Reshaping a minibinder against an acetyltransferase

Our target is an acetyltransferase, or possibly one domain of it. The site spans strands and loops, and it offers a tryptophan with hydrophobic neighbors, a pair of arginines, and stretches of exposed backbone.

Here is the target: MDATVGLFPPFTSDFGRSIRFGRNVFINSGCRFQDQGGLTIGDGALIGHNTVIATLNHAMDPARRADLEPAPVVIGKDVWIGSNSTVTPGVTIGDGAVIGAGSVVTRDIPAGTAAVGSPARVVREVLPG

And here is the starting binder, 89 residues long: MKIEDIEIEVEGNTVLAMLRVDGDPVAASLVLDDSDLEDIPIEVYDKKENRYLIVDGVPKGDVERNAKRLQRAIRRAVEKYLKEEEERQ

Co-folded model of the target and the binder:
């Protein structure tokens, strides 16, 4: 893990070895990352308290429900994820995006946009500058 | 510290505020519940410095006072937004 990563306990990950951290990443306390399906966190990302990131799905077919299907999550550069958010498997959050606190992100979020809600919806572009 | 251009977006109970502080873009967020608005925590993110402005080991003095001023301005903007939404209904 890069020395520029700020990780505040308590923090939980399933194995920790499948997380790729960029530089200057800050992860606040209480986060729980399921990294077995692949998790990339870009340079300068800020992840608020008690945020859950999931990277494994169960199969949709009830007969195969015990099967785990990896679906990697990508957090772009300079993304801010507000506290108490959830990111579901397979989501890409584009560079510079902002996720409001308490959001559940179930779809990709375009770079430079802000999304809030459960499910999170893009509500505007992030201010330039 | 100059606080300007506060715009509020709401989806369900989640609130996003976009504003400028001394010309720089700042985002803030909070989750509405049954509490009084002044008791609801606000998270504030400084996009330019790429850091939290709230509960982030901030030095004492003027920085702490500025954080309180910023939170108050955001709460007032949210309160105004919510009151205007009620009047439209």
């Amino acid at each position: 893990m890069d020395a520029t990563v700020g990780l505040f306990p308590p923090f939980t990950s399933d194995f920790g070895r499948s997380i790729r951290f960029g530089r200057n990443v800050f992860i606040n306390s209480g986060c729980r990352f399921q990294d077995q399906g692949g998790l990339t966190i870009g340079d300068g990302a800020l992840i608020g308290h008690n945020t859950v990131i999931a990277t494994l799905n169960h199969a949709m077919d009830p007969a195969r429900r015990a099967d785990l299907e990896p679906a990697p999550v990508v957090i772009g550069k300079d993304v801010w994820i507000g506290s108490n958010s959830t990111v579901t498997p397979g989501v890409t959050i584009g560079d510079g995006a902002v996720i409001g606190a308490g959001s559940v992100v179930t779809r990709d979020i375009p770079a430079g946009t802000a999304a809030v809600g459960s499910p999170a919806r893009v509500v505007r572009e992030v201010l330039p500058g | 510290m100059k606080i300007e251009d506060i715009e509020i977006e709401v989806e369900g109970n989640t609130v996003l505020a976009m504003l400028r502080v001394d010309g720089d873009p700042v985002a803030a967020s909070l989750v509405l519940d049954d509490s009084d608005l002044e008791d609801i925590p606000i998270e504030v993110y400084d996009k330019k410095e790429n850091r939290y402005l709230i509960v982030d080991g901030v030095p004492k003095g003027d920085v702490e006072r500025n954080a309180k001023r910023l939170q108050r301005a955001i709460r007032r903007a949210v309160e105004k937004y919510l009151k205007e939404e009620e009047e439209r209904q």

All the structures here are computed, and every effect on binding is an estimate that no experiment has checked.

On the binder's first strand, Glu7 and Glu11 form salt bridges with the target's Arg124 and Arg121, respectively. Strands two and three lie across target residues including Ala101, Val116 and Leu127. On strands four and five, the binder's Tyr45 and Tyr52 meet the target's Trp80. Every swap is made in the binder, and each mutant is compared with the working design, meaning the best one so far.

1. We begin with Glu7 to Met, Glu9 to Leu and Asn50 to Leu, which together are expected to hurt badly. Glu7 pairs with the target's Arg124, Glu9 rests against that arginine and Val123, and Asn50 hydrogen-bonds to the target backbone at Gly44. The mutant has no reliable placement, so we can only infer that these spots miss their polar groups.

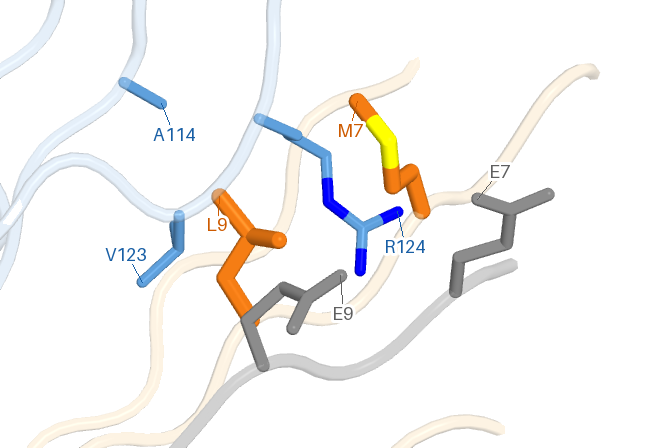
Glu9 to Leu and Glu7 to Met, with old side chains in gray, new ones in orange, and the target's Ala114, Val123 and Arg124 in blue. These views use one predicted model apiece and draw its polar contacts as dashes; some don't hold up in repeat predictions, and the text doesn't count them.

2. Now take Leu16 to Tyr, Tyr45 to Gln and Tyr52 to Phe. We expect this to hurt a great deal. Leu16 ordinarily touches the target's Val116, while both tyrosines touch its Trp80. Glutamine gives up a ring and phenylalanine a hydroxyl, but with the new complex uncertain, we cannot divide the blame.

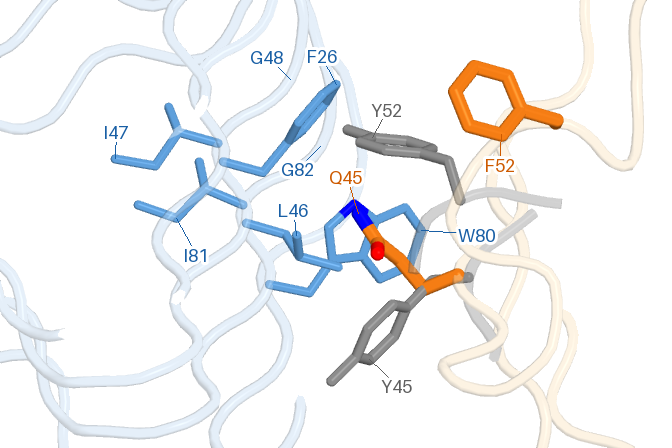
Tyr52 to Phe and Tyr45 to Gln, overlaid on the earlier pose near the target's Phe26, Leu46 and Trp80.

3. Leu19 to Phe, Glu43 to Pro and Tyr45 to Leu are expected to hurt severely. Leu19 only grazes the target, whereas Glu43 hydrogen-bonds to its Ser83. No dependable binding arrangement emerges. Proline removes the carboxylate and lacks a backbone amide hydrogen, so it may disturb both that contact and strand four.

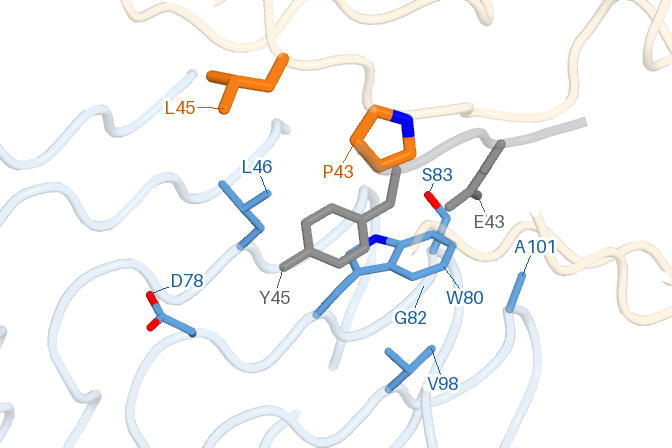
Glu43 to Pro and Tyr45 to Leu, overlaid on the earlier pose near the target's Leu46, Trp80 and Ser83.

4. This mutant combines Leu19 to Gln, Arg20 to His and Ala28 to Val, and it is expected to hurt greatly. Among the original residues, only Arg20 has a firm contact, a hydrogen bond to the target backbone at Pro128. Histidine may fall short, or the other swaps may upset the fold; the mutant's position is too uncertain to tell.

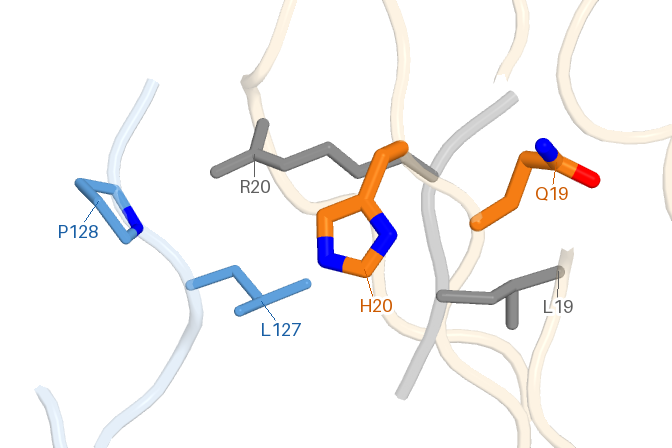
Arg20 to His and Leu19 to Gln, overlaid on the earlier pose beside the target's Leu127 and Pro128.

5. What about Glu9 to Tyr with Tyr45 to Arg? The pair is expected to hurt badly, and it leaves no trustworthy contacts to inspect. We remove an acid beside the target's Arg124 and put a charge where Tyr45 lies against the target's Leu46 and Trp80. Either could be costly.

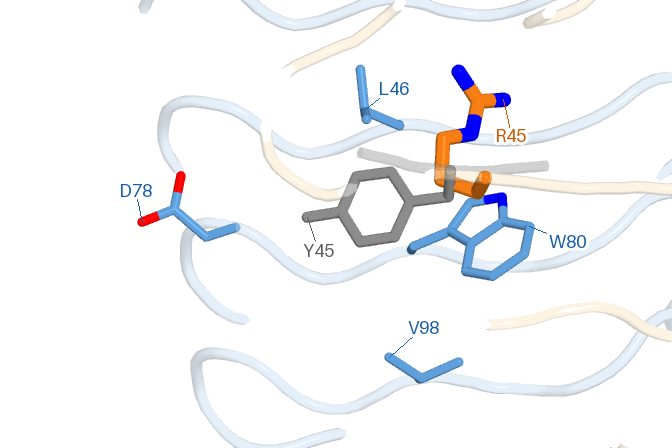
Tyr45 to Arg, with the target's Leu46, Asp78, Trp80 and Val98.

6. Swapping Glu11 to Leu and Tyr45 to Leu is expected to hurt substantially. Leucine cannot reproduce the salt bridge from Glu11 to the target's Arg121, nor offer a flat ring to its Trp80. That is chemical inference, since the mutant cannot be placed with confidence.

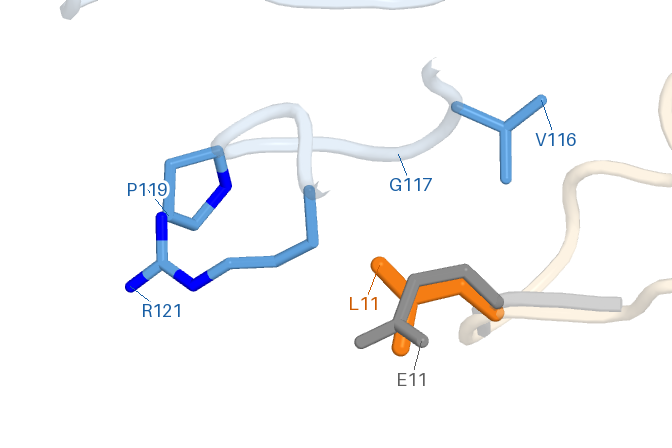
Glu11 to Leu, with the target's Val116, Gly117 and Arg121.

7. On strand two, Thr14 to Ser and Met18 to Asp are expected to hurt a lot. Thr14 hydrogen-bonds to the target backbone at Gly117, and Met18 lies against the target's Arg124, Val126 and Leu127. The new contacts are unresolved, but serine loses a methyl group, and aspartate may sit poorly on that partly greasy surface.

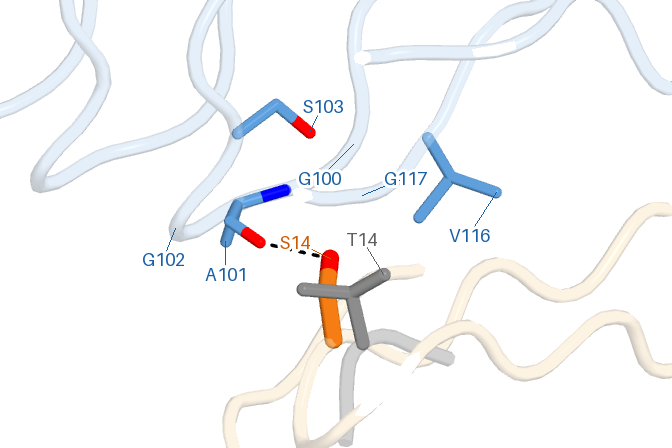
Thr14 to Ser, with the target's Ala101, Gly102, Val116 and Gly117.

8. Next come Asn50 to Arg and Arg51 to Val, which we expect to hurt heavily. Asn50 bonds to the target backbone at Gly44 and leans on the target's Leu46, which Arg51 merely brushes. Perhaps a long arginine cannot fit where the compact amide does, although we have no reliable complex to confirm it.

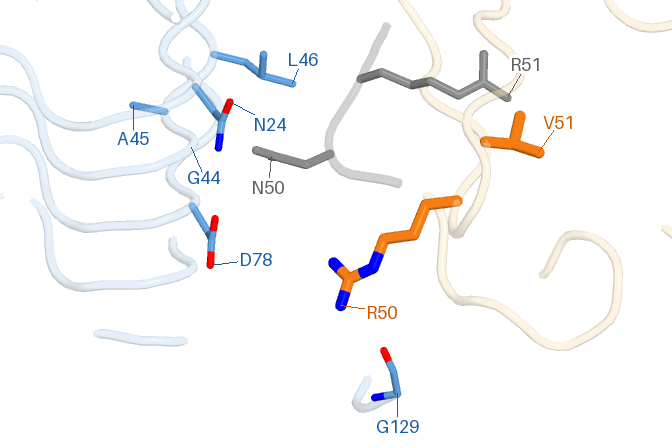
Asn50 to Arg and Arg51 to Val, overlaid on the earlier pose near the target's Gly44, Leu46 and Asp78.

9. With Leu16 to Arg and Tyr52 to Glu, the change is expected to hurt severely. Leu16 covers the target's Val116, and Tyr52 its Phe26 and Trp80. The mutant finds no convincing position, plausibly because both swaps bring charge onto largely nonpolar surfaces.

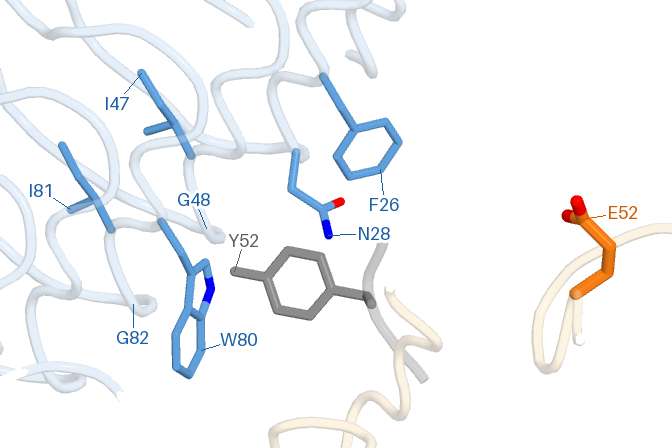
Tyr52 to Glu, overlaid on the earlier pose near the target's Phe26, Gly48 and Trp80.

10. Now take Thr14 to Asn with Val55 to His. This is expected to help. Where threonine bonds to the target backbone at Gly117, asparagine bonds to it at Ala101 and Gly102, while resting against Val116 and Gly117. An amide can both donate and accept hydrogen bonds, which may suit these loops. His55 adds a hydrogen bond to the target's Asn28, where valine has no steady contact, and the binder's Tyr52 loses touch with the target's Phe26. We cannot separate the two swaps, and both enter the working design.

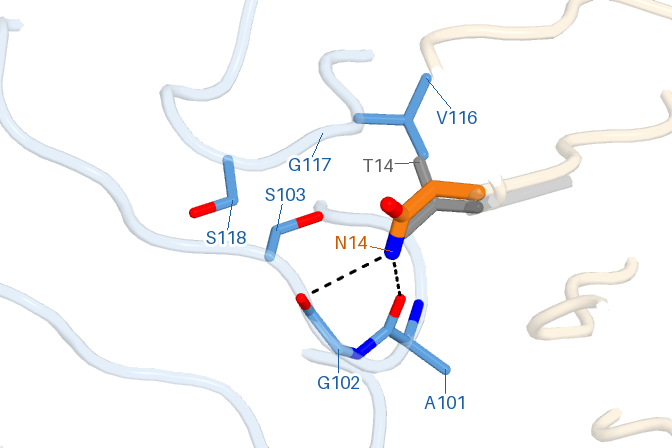
Thr14 to Asn, with the target's Ala101, Gly102, Val116 and Gly117.

11. Met18 to Val, Tyr52 to Leu and His55 to Val are together expected to help. Val18 keeps the target's Arg124 and Leu127 but releases Val126. Leu52 gives up hydrogen bonds to the target's Trp80 and Ile81 backbone, and nestles against its Leu46 and Trp80. Restoring Val55 sacrifices the bond to the target's Asn28. Elsewhere, the binder's Leu16 and Asn50 gain contact with the target's Arg124 and Asp78, respectively, while its own Arg20 loses the bond to the target's Pro128. Better nonpolar fit may outweigh the lost hydrogen bonds. We carry all three swaps forward.

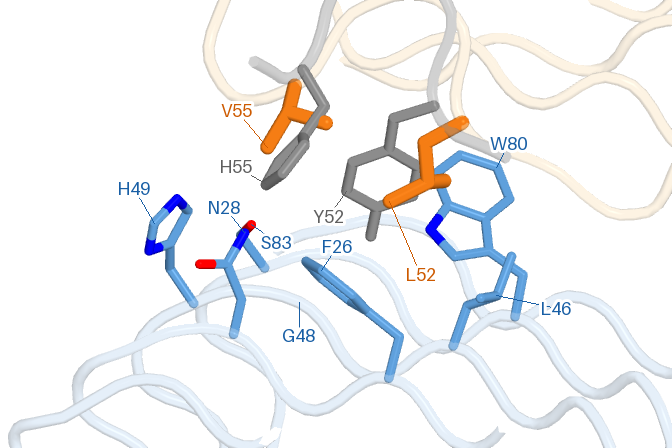
Tyr52 to Leu and His55 to Val, with the target's Asn28, Leu46, His49 and Trp80.

12. What about Glu49 to Arg and Arg51 to Glu? We expect the exchange to help. Binder position 49 has no steady target contact before or after, and position 51 only skims the target's Leu46 either way. The binder's Arg20 regains its bond to the target's Pro128, but contacts at the swapped positions do not explain the gain. This becomes the working design.

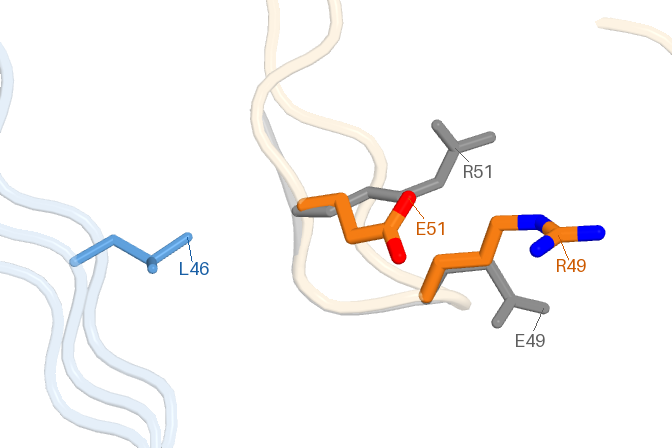
Arg51 to Glu and Glu49 to Arg, with the target's Leu46.

13. Pairing Glu7 to Asp with Glu51 to Gly is expected to hurt badly. Asp7 keeps the salt bridge to the target's Arg124, and Gly51 loses only a glancing contact. Farther away, the binder's Val18, Arg20 and Tyr45 lose contacts with the target's Leu127, Pro128 and Val98, respectively, although binder Ser29 gains one with Gly100 on the target. A shorter acid might shift the binder, or glycine might loosen strand five.

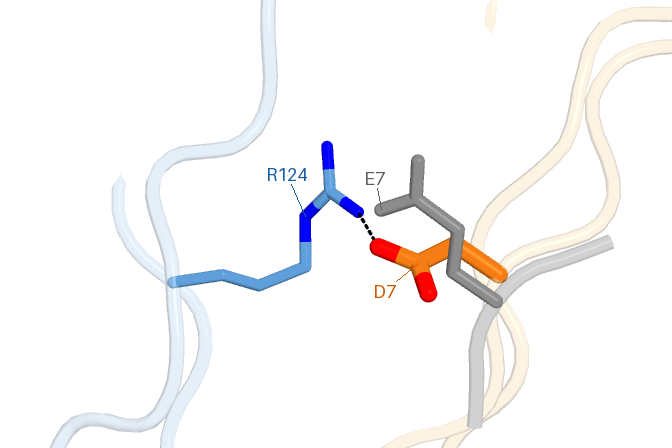
Glu7 to Asp, with the target's Arg124.

14. On strand three, we have Ala27 to Tyr and Ser29 to Leu, a combination expected to hurt greatly. Tyr27 reaches the target's Trp80 and Val126 and bonds to its Leu127 backbone. Leu29 touches the target's Trp80, Gly100 and Ala101, but loses serine's bond to the Ala101 backbone. Meanwhile, the binder's Pro25, Tyr45 and Lys47 all lose contacts, suggesting that the added bulk displaces other parts of the interface.

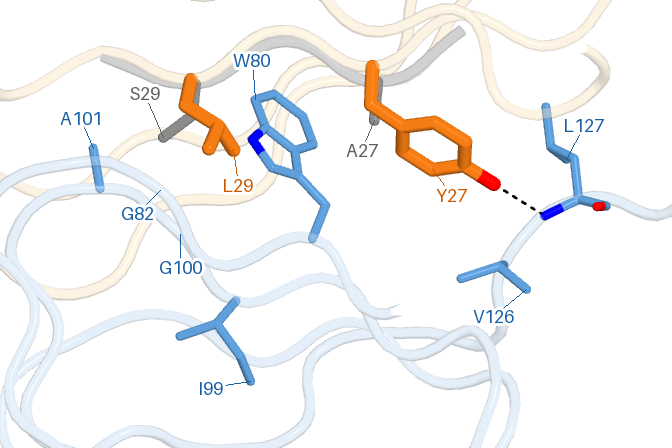
Ser29 to Leu and Ala27 to Tyr, with the target's Trp80, Ala101, Val126 and Leu127.

15. Glu7 to Pro and Glu9 to Phe are expected to hurt a great deal. Phe9 still lies against the target's Val123 and Arg124, but Pro7 hardly reaches that arginine, and the salt bridge disappears. The binder's Leu16 shifts from Arg124 to the target's Val116, which binder Asn14 releases. Lost charge pairing and a proline in the strand are both plausible causes.

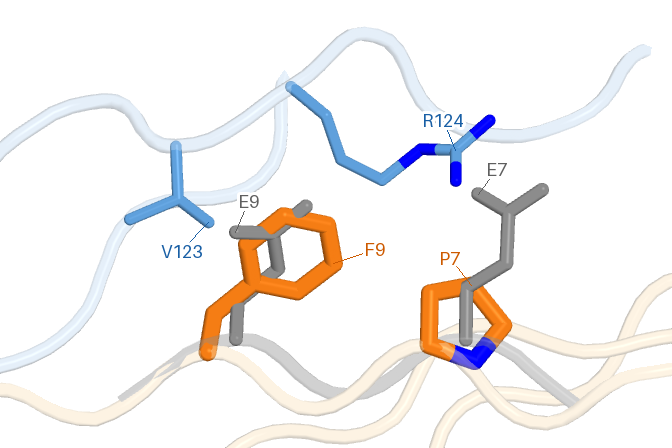
Glu9 to Phe and Glu7 to Pro, with the target's Val123 and Arg124.

16. Consider Glu11 to Tyr with Tyr45 to Phe, which we expect to hurt severely. Glu11 pairs with the target's Arg121, and Tyr45 now contacts its Leu46, Trp80 and Val98. The mutant's placement is unreliable. Since phenylalanine keeps the ring, the lost charge is a natural suspect, though the missing hydroxyl could matter too.

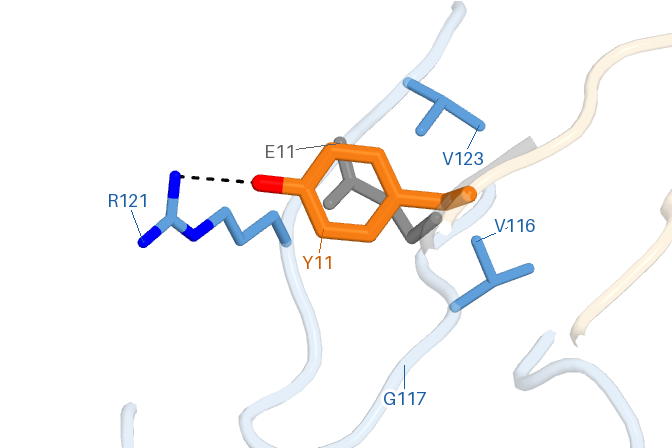
Glu11 to Tyr, with the target's Val116, Gly117, Arg121 and Val123.

17. Changing Asn14 to Ser and Tyr45 to Arg is expected to hurt heavily. Serine may be too short to copy asparagine's bonds to the target backbone at Ala101 and Gly102, and arginine may suit the patch around the target's Trp80 less well than tyrosine does. Without a dependable complex, both remain conjectures.

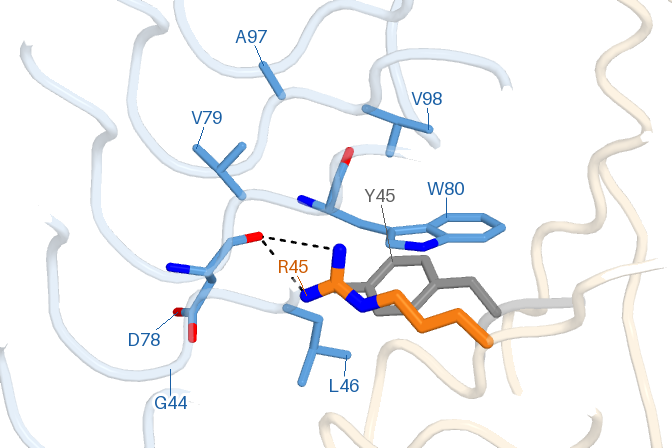
Tyr45 to Arg, with the target's Leu46, Asp78, Trp80 and Val98.

The best design overall is mutant 12: MKIEDIEIEVEGNNVLAVLRVDGDPVAASLVLDDSDLEDIPIEVYDKKRNELLIVDGVPKGDVERNAKRLQRAIRRAVEKYLKEEEERQ

It differs from the start by Thr14 to Asn, Met18 to Val, Glu49 to Arg, Arg51 to Glu and Tyr52 to Leu. Together these swaps are expected to help greatly, and the interface is predicted with confidence.

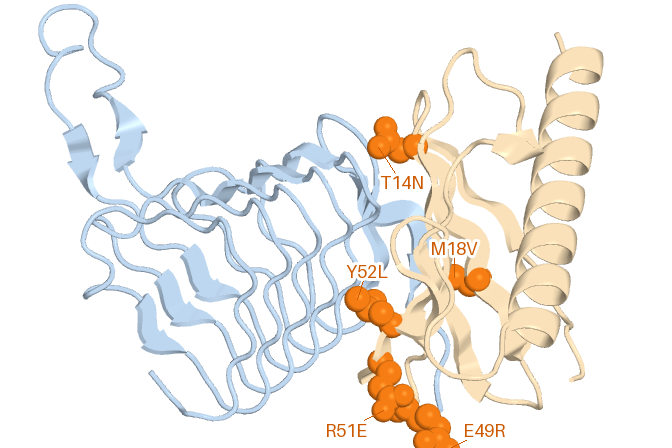
The whole final complex, with the target in pale blue, the binder in pale orange, and side chains that differ from the start as orange spheres.

So what does this target want? Every mutant combines swaps, so the lessons for single positions are inferences. The predictions favor glutamates at binder positions 7, 9 and 11, facing the target's Arg121 and Arg124. They favor polar side chains along exposed target backbone: Asn14 and Ser29 at the target's Ala101 loop, Glu43 at its Ser83, Asn50 at its Gly44, and Arg20 at its Pro128.

Over the target's Leu46 and Trp80, they favor the binder's Tyr45 and Leu52. Every mutant that replaces Tyr45 fares far worse, whereas position 52 can do without a ring. The binder's Leu16 and Val18 supply modest nonpolar side chains along the target's Arg124. Binder Arg49 and Glu51 are favored as a pair, for reasons the contacts leave open.

The predictions argue against trading away the salt bridges, putting charge on the nonpolar patches, introducing proline or glycine into the strands, and enlarging binder positions 27 and 29 together, even when the larger side chains touch more of the target.